# A three-helix minibinder against a DUF4926 domain

The target is a bacterial DUF4926 domain-containing protein, and the sequence shown may be one domain of it.

Target: METAQIDTLISVIGRYCLLKRPVRDRDGVNHFNEKPKVLREVINLDRRMFLVEFSDGSTTFLFPDEVSIE

The site is made largely of strand residues: Arg40, Val42, Ile43, Asn44, Arg47, Met49, Thr60 and Phe61. Loop residues Arg21, Arg26, Leu45, Asp46 and Phe63 border it, with Arg24 in a strand and the acids Asp65 and Glu66 in a helix. It therefore combines nonpolar surface with a concentration of positive charge.

The binder is a 76-residue minibinder.

Starting design: QSLEEQKEIISTMFDRVSERYGKTGERKKLVEKARKKALENLEKHKKKMKKIFDLVDEGSPEAAKELEKLMKEILQ

A model of the two together, with the target as the first chain:
């Protein structure tokens, strides 16, 4: 059994993530069964979010509980 | 973080409020009004926004009542 402990203390930039549920981006496009790439980690109002890029080049901010970092 | 990016991040957080709290037309309208007002002056509403987003994550009926109150206070 392996644990993925590094996303709490180490940058996840460049890693891929798994969507835990369908996600609607800012343009209204639904994404599911995708492994978008993490472009940046941001913190705003003491909340951590990820900026991700989908295969079609679109981006969105995701909450940590919406993804699993590989 | 540029101001434009901060607004995008915060607007995304309000999308979650709309999704989880704004399930009726009246609730959705309240969320949209609060979003607009908060985006007009992020610094003024910073503490209330943080509480609203934490309460949405909590998701209890008690949290829903409190976040509704906070959104109404933003509109004042």
């Amino acid at each position: 059994m392996e644990t993925a402990q590094i996303d709490t203390l180490i940058s996840v930039i460049g890693r891929y993530c798994l969507l835990k549920r369908p996600v609607r981006d800012r343009d209204g496009v639904n994404h599911f069964n995708e492994k978008p790439k993490v472009l940046r980690e941001v913190i705003n109002l003491d909340r951590r979010m990820f900026l991700v890029e989908f295969s079609d080049g679109s981006t969105t901010f995701l909450f940590p509980d919406e993804v699993s970092i590989e | 973080q540029s101001l434009e990016e901060q607004k995008e991040i915060i607007s995304t957080m309000f999308d979650r409020v709309s999704e989880r709290y704004g399930k009726t037309g009246e609730r959705k309208k309240l969320v949209e009004k609060a979003r607009k007002k908060a985006l007009e002056n992020l610094e003024k509403h910073k503490k209330k926004m943080k509480k609203i987003f934490d309460l949405v994550d909590e998701g209890s009926p008690e949290a829903a009542k409190e976040l509704e109150k906070l959104m109404k206070e933003i509109l004042q």

Its first helix supplies Glu5, Glu8, Ile9, Ile10, Thr12, Met13 and Arg16; its third supplies Lys46, Met49, Lys50, Phe53, Asp54 and Asp57. Gln1 lies in the loop before the first helix. Both the structures and the effects described here are computed at the binding interface, not measured. Each step is compared with the parent, the best design so far.

## Met13 and the middle of the first helix

Step 1 combines Met13Tyr and Met49Leu. For this variant, the predicted strength of binding shrinks greatly, and the parent stays. In the parent, Met13 touches target Asn44, Arg47, Met49 and Phe63, while the binder's Met49 covers Leu45. The variant has no reliably modelled pose, so its contacts cannot explain the loss. Tyrosine's bulky ring may suit position 13 poorly, but the two mutations are not separated.

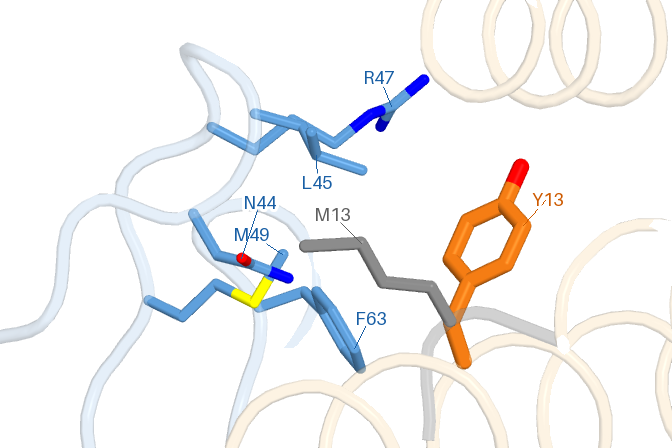
Close-up of Met13Tyr (old side chain gray, new one orange, target blue) with target Asn44, Leu45, Arg47, Met49 and Phe63. The close-ups each come from a single predicted structure, whose polar contacts are dashed; some don't hold up in repeat predictions, and the text doesn't count them.

Step 2 combines Gln6Asn, Met13Leu, Gly25Pro and Leu67Ile. Together they appear to impair predicted binding, and the parent is kept. Asn6 gains a hydrogen bond to target Asn44, which Gln6 only grazes. Leu13 still meets Met49 and Phe63 but loses Asn44 and Arg47, perhaps because leucine is shorter than methionine. Positions 25 and 67 have no steady target contact before or after.

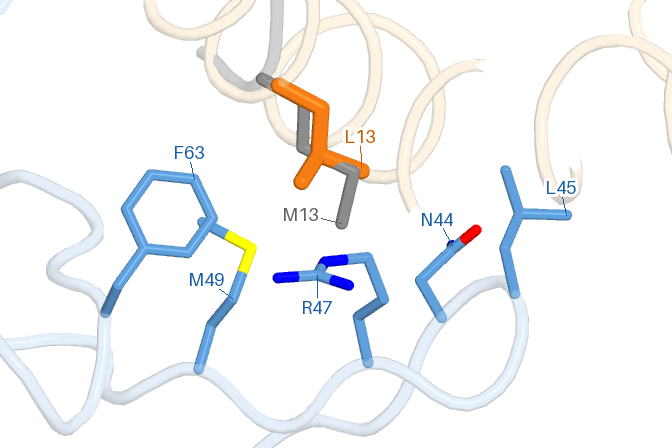
Close-up of Met13Leu with target Asn44, Leu45, Arg47, Met49 and Phe63.

## The amino terminus and the acids of the third helix

Step 3 pairs Gln1Ile with Asp54Glu. Summary for the pair: a predicted setback, so the parent stands. Gln1 hydrogen-bonds to target Asn44; Ile1 only rests against it. Asp54 forms a salt bridge with Arg47, whereas Glu54 hardly reaches that residue. Weaker polar pairing at both positions is a likely reason, though Phe53 gains contact with Phe63.

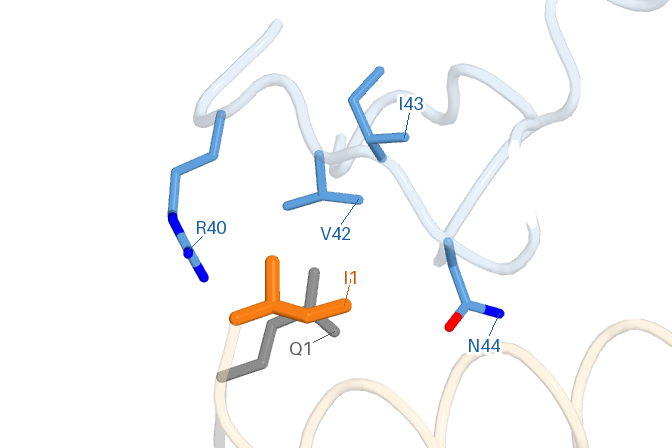
Close-up of Gln1Ile with target Arg40, Val42, Ile43 and Asn44.

Step 4 pairs Gln1Phe with Ser11Tyr. For this variant, the modelled strength of binding shrinks greatly; the parent is unchanged. Gln1 again starts with its Asn44 hydrogen bond, and Ser11 has no steady contact with the target. Phenylalanine cannot supply the side-chain hydrogen bond, which may contribute, but without a dependable pose the cause stays open.

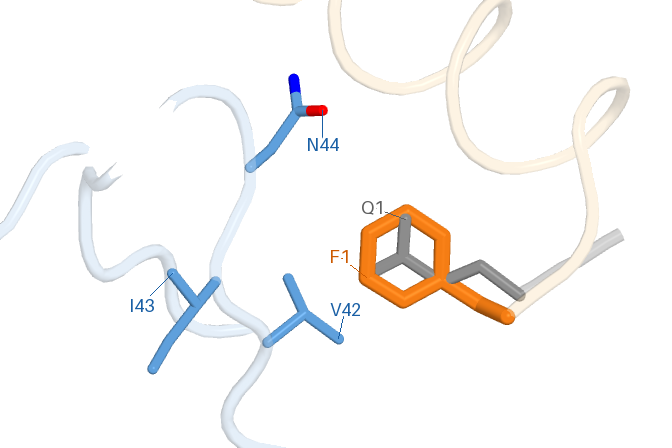
Close-up of Gln1Phe with target Val42, Ile43 and Asn44.

Step 5 brings together Gln6Asn, Arg20Leu, Asp54Ser and Asp57Glu. The set appears to impair predicted binding, and the parent carries on. Ser54 replaces a salt bridge to Arg47 with a hydrogen bond, while Glu57 keeps its own salt bridge there and also touches Phe63. Asn6 bonds to Asn44, and Leu20 leaves the neighborhood of Arg21. Losing the charge at position 54 is a plausible cost, but Met13 also loses Asn44 and Arg47.

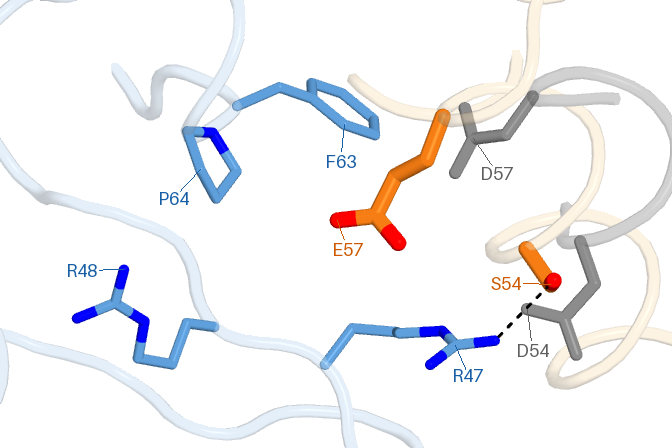
Close-up of Asp57Glu and Asp54Ser with target Arg47, Arg48, Phe63 and Pro64.

Step 6 joins Gln1Leu and Lys46Tyr. Summary for the two: a setback in the predictions, with the parent retained. In the parent, Gln1 bonds to Asn44 and Lys46 lies against Leu45. The variant's pose is too uncertain to show what replaces these contacts. Leucine's lack of a polar group may matter at position 1; the effect of Tyr46 cannot be isolated.

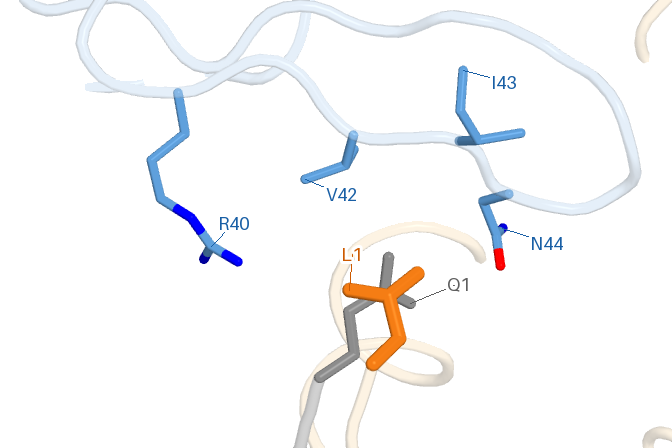
Close-up of Gln1Leu with target Arg40, Val42, Ile43 and Asn44.

Step 7 makes four mutations: Ile9His, Ser11Tyr, Met49Asn and Phe53Tyr. For this variant, predicted binding strength shrinks greatly, and the parent remains. Ile9 had covered Val42, Asn44 and Phe61; the binder's Met49 had covered Leu45; and Phe53 had met Leu45 and Arg47. All three replacements at these positions are more polar, a possible penalty on nonpolar surface. No trustworthy pose is available to test that idea.

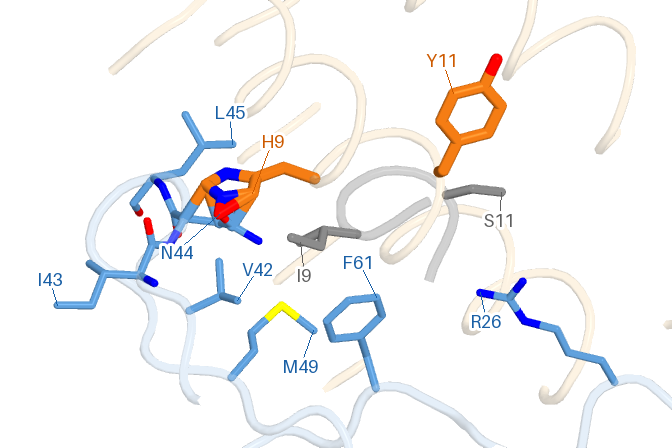
Close-up of Ile9His and Ser11Tyr with target Arg26, Val42, Ile43, Asn44, Leu45, Met49 and Phe61.

## The first helix across Phe61 and the arginines

Step 8 pairs Thr12Ile with Asp15Arg. The pair appears to improve predicted binding and becomes the new parent. Thr12 touches Met49 and Phe61; Ile12 touches Phe61 and Phe63. Isoleucine's larger nonpolar side chain plausibly suits those aromatic rings. Asp15 had no steady contact, while Arg15 lies against Arg24 despite their like charges. Glu8 also reaches Arg26, and Ile9 loses Val42. The gain belongs to the pair, not to either mutation alone.

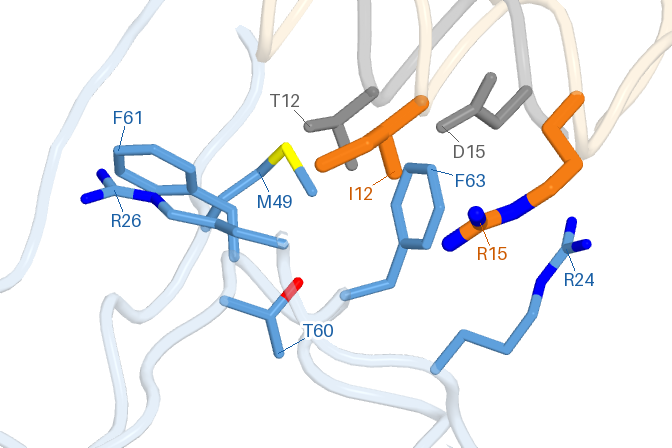
Close-up of Thr12Ile and Asp15Arg with target Arg24, Arg26, Met49, Thr60, Phe61 and Phe63.

Step 9 combines Ile9Tyr and Glu19Leu. Summary for the pair: a large predicted setback, and the step 8 design remains the parent. Ile9 now sits against Asn44 and Phe61, while Glu19 makes only slight contact with Arg21. Tyrosine is much bulkier than isoleucine and may be hard to accommodate, but the uncertain pose leaves this unproven.

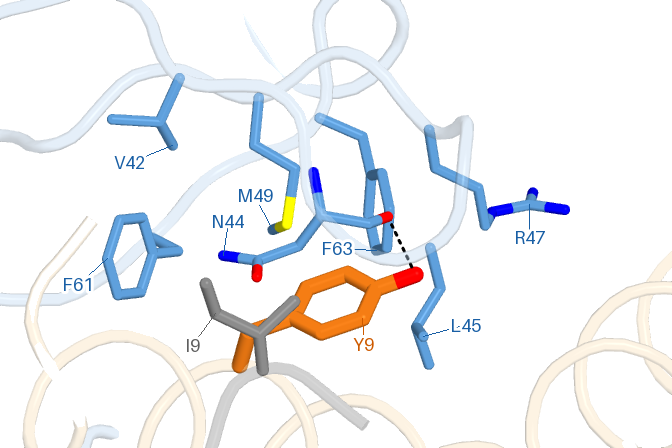
Close-up of Ile9Tyr with target Val42, Asn44, Leu45, Arg47, Met49, Phe61 and Phe63.

Step 10 combines Glu8Ser and Ile9Glu. For this variant, the expected strength of binding shrinks greatly, so the parent stays. Glu8 forms a salt bridge with Arg26 and covers Phe61; Ser8, short and uncharged, all but loses both. That is a likely cost. Glu9 touches Val42, Asn44, Met49 and Phe61 and hydrogen-bonds to Asn44, so its contact count alone offers no explanation. Gln1 also loses its hydrogen bonds to Asn44 and the backbone of Ile43.

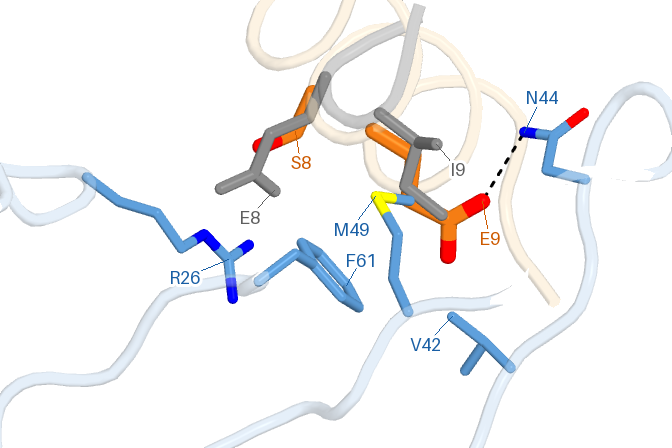
Close-up of Ile9Glu and Glu8Ser with target Arg26, Val42, Asn44, Met49 and Phe61.

Step 11 combines Gln1Tyr and Glu5Ile. Together they appear to impair predicted binding severely, and the parent is kept. Tyr1 retains the hydrogen bond to the backbone of Ile43 and adds contact with Val42 and Ile43, but loses the bond to Asn44. Ile5 still covers Phe61 yet gives up the salt bridge Glu5 made with Arg40. Loss of that charge pair is one plausible reason. The binder's Met49 also leaves Leu45.

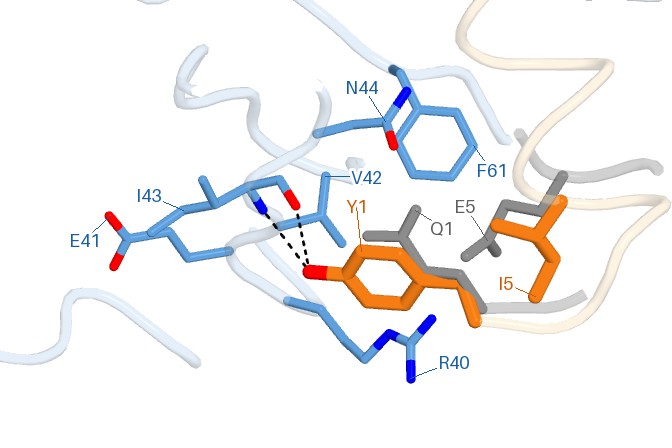
Close-up of Gln1Tyr and Glu5Ile with target Arg40, Glu41, Val42, Ile43, Asn44 and Phe61.

## Arg47 between the two helices

Step 12 combines Gln6Glu and Met13Gln. Summary for the pair: an improvement in the predictions, and the variant becomes the parent. Glu6, like Gln6, makes only marginal contact with Asn44. Met13 had touched Arg47, Met49 and Phe63; Gln13 keeps Phe63 and hydrogen-bonds to Asn44 and Arg47. A polar side chain probably suits these polar neighbors, though the mutations were not tested apart.

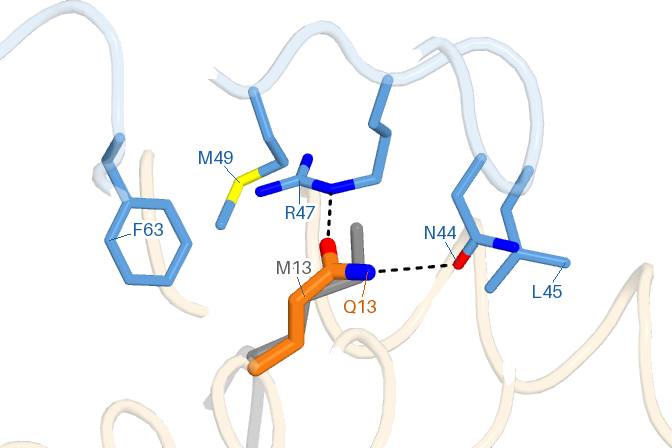
Close-up of Met13Gln with target Asn44, Leu45, Arg47, Met49 and Phe63.

Step 13 pairs Val56Pro with Asp57Glu. For this variant, predicted binding strength shrinks greatly; the step 12 design stays as parent. Position 56 has no steady target contact either way, but proline commonly disrupts a helix, which may disturb its neighbors. Asp57 had a salt bridge with Arg47; Glu57 loses it and remains near the like-charged Asp65.

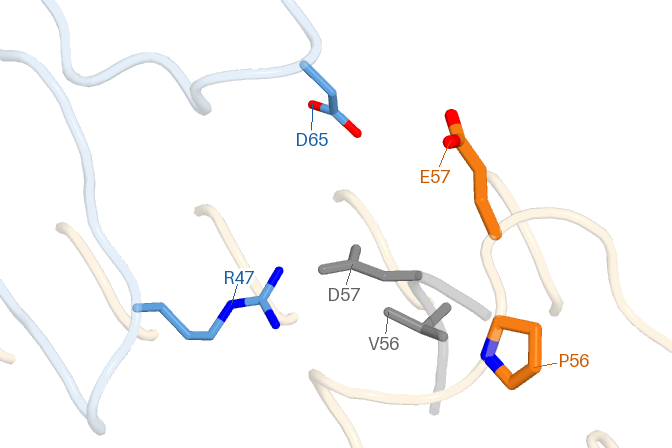
Close-up of Asp57Glu and Val56Pro with target Arg47 and Asp65.

Step 14 pairs Arg15Gln with Lys46Glu. The two appear to impair predicted binding, and the parent is unchanged. Gln15 loses the contact Arg15 made with Arg24, while Glu46 still covers Leu45 as Lys46 did. Arg16 loses a salt bridge with Glu66, and Asp57 is no longer close to Asp65. These mixed changes do not clearly account for the result.

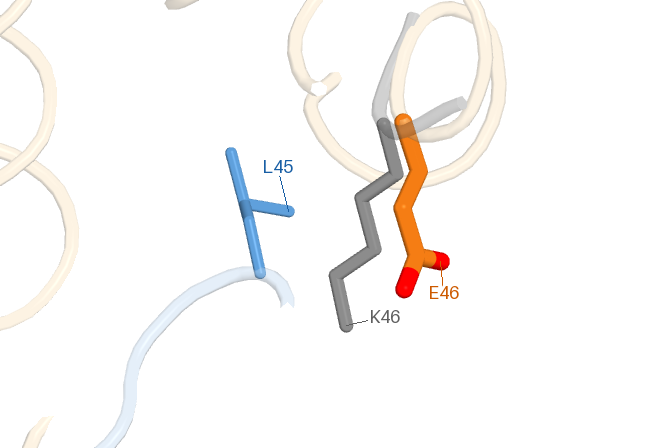
Close-up of Lys46Glu with target Leu45.

Step 15 brings Glu8Asp, Ile9Phe, Gln13Glu and Met49Gln. Summary for the set: a large setback by prediction, with the parent retained. Asp8 keeps Arg26 and Phe61, Phe9 keeps Asn44, Met49 and Phe61, and Gln49 keeps Leu45. The clearest change is at position 13, where Glu13 makes none of Gln13's contacts with Asn44, Arg47 and Phe63. That loss may contribute, but the blame cannot be assigned to one mutation.

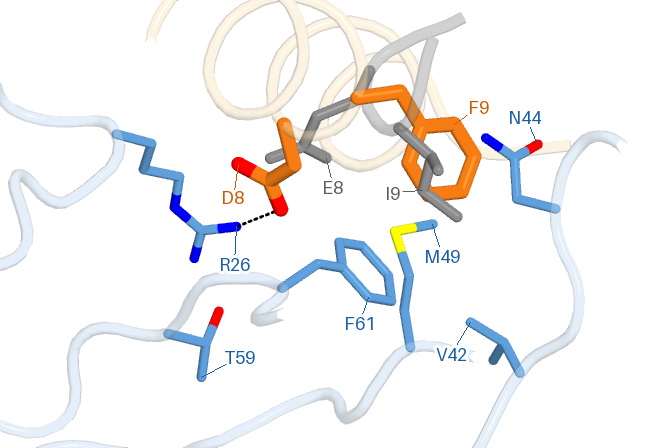
Close-up of Ile9Phe and Glu8Asp with target Arg26, Val42, Asn44, Met49, Thr59 and Phe61.

Step 16 pairs Glu5Lys with Asp54Ile. For this variant, modelled binding strength shrinks greatly, and the parent stays. Glu5 pairs with Arg40 and Asp54 with Arg47. Lysine puts positive charge near an arginine, and isoleucine removes a negative charge, so lost attraction is a reasonable inference. The pose itself is unreliable.

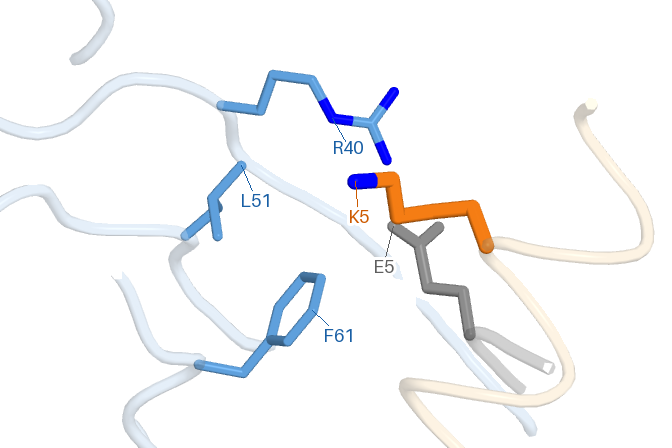
Close-up of Glu5Lys with target Arg40, Leu51 and Phe61.

Step 17 pairs Gln13His with Phe53Asp. Together they appear to impair predicted binding severely, so the parent remains. His13 touches Leu45 and Phe63 but loses the hydrogen bonds to Asn44 and Arg47. Asp53 gains a salt bridge with Arg47 but gives up Leu45, and Lys50 gains one with Asp46. The new charge pairs evidently do not compensate in the model; losing phenylalanine's nonpolar surface may be part of the cost.

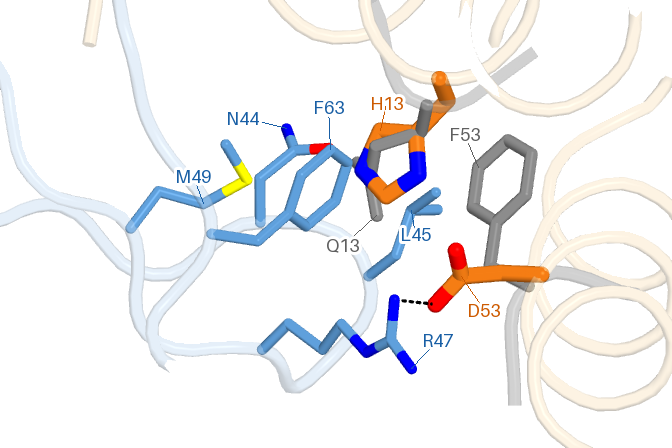
Close-up of Gln13His and Phe53Asp with target Asn44, Leu45, Arg47, Met49 and Phe63.

Step 18 combines Glu6Asn, Gln13Glu, Gly25Pro and Asp57Glu. Summary for the set: an improvement in the predictions, and a new parent. Asn6 hydrogen-bonds to Asn44. Glu13 exchanges Gln13's hydrogen bonds for a salt bridge with Arg47 while keeping Phe63. Glu57 retains its Arg47 salt bridge and is no longer close to Asp65. Better charge matching around Arg47 is a plausible reason. Pro25 has no steady target contact, and its share is unknown.

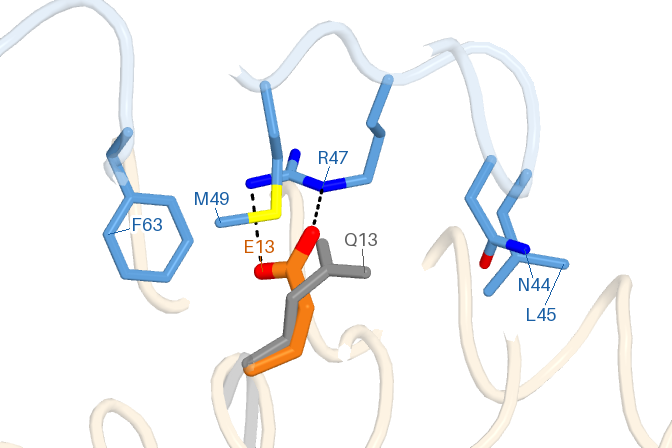
Close-up of Gln13Glu with target Asn44, Leu45, Arg47, Met49 and Phe63.

Step 19 combines Glu8Gln, Arg15His, Arg16Met and Glu57Ser. For this variant, predicted binding strength shrinks greatly, and the step 18 design stays. The parent's Glu8 pairs with Arg26, Arg16 with Asp65, and Glu57 with Arg47; Arg15 lies against Arg24. The replacements at positions 8, 16 and 57 remove charges that made those pairs, a likely cost, although no dependable pose shows the result.

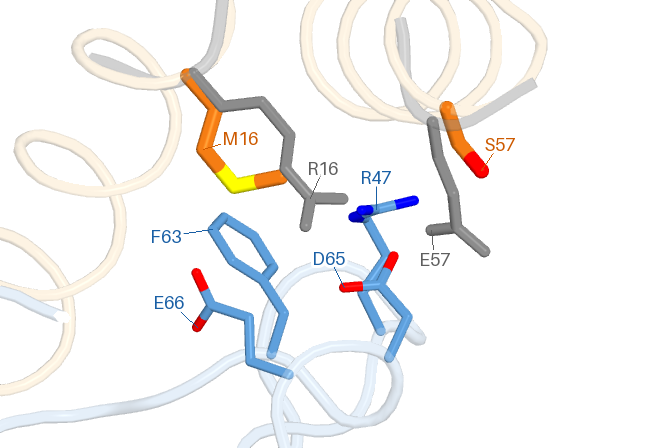
Close-up of Arg16Met and Glu57Ser, laid onto the earlier design's pose, with target Arg47, Phe63, Asp65 and Glu66.

## The assembled interface

The overall best is the step 18 design, with a large predicted improvement over the start and a confidently modelled interface. It carries Gln6Asn, Thr12Ile, Met13Glu, Asp15Arg, Gly25Pro and Asp57Glu.

Final design: QSLEENKEIISIEFRRVSERYGKTPERKKLVEKARKKALENLEKHKKKMKKIFDLVEEGSPEAAKELEKLMKEILQ

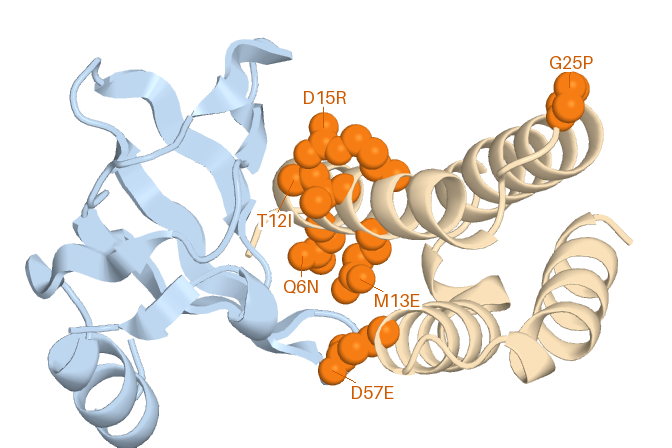
The whole final complex, target pale blue and binder pale orange, with side chains that differ from the start as orange spheres.

## What this target wants from a binder

The predictions favor acids facing the target's arginines: Glu5 toward Arg40, Glu8 toward Arg26, and Glu13, Asp54 and Glu57 toward Arg47. Placement matters as well as charge. Glu54 hardly reached Arg47, and Glu13 and Glu57 each made their salt bridge in some variants but not in others. Arg16 serves the opposite need, pairing with Asp65.

Between these charges, the predictions favor nonpolar side chains: Ile9, Ile10 and Ile12 on the first helix, and Met49 and Phe53 on the third. Ile9 and Ile12 meet Phe61; Ile10, Met49 and Phe53 meet Leu45. Every replacement tried at positions 9, 49 and 53 came in a set that lost ground, including aromatic ones at position 9, so those residues are best kept.

At the polar edge, Gln1 and Asn6 are favored. Isoleucine, phenylalanine, leucine and tyrosine at position 1 all came in weaker variants. Asn6 gained its Asn44 bond each time, but only one of its three sets improved, so that bond is not sufficient alone.

The main things to avoid are removing the acids that face arginines, placing a positive charge at position 5, and putting proline at position 56. Because every step combined mutations, these remain cautious preferences, not proven rules for single residues.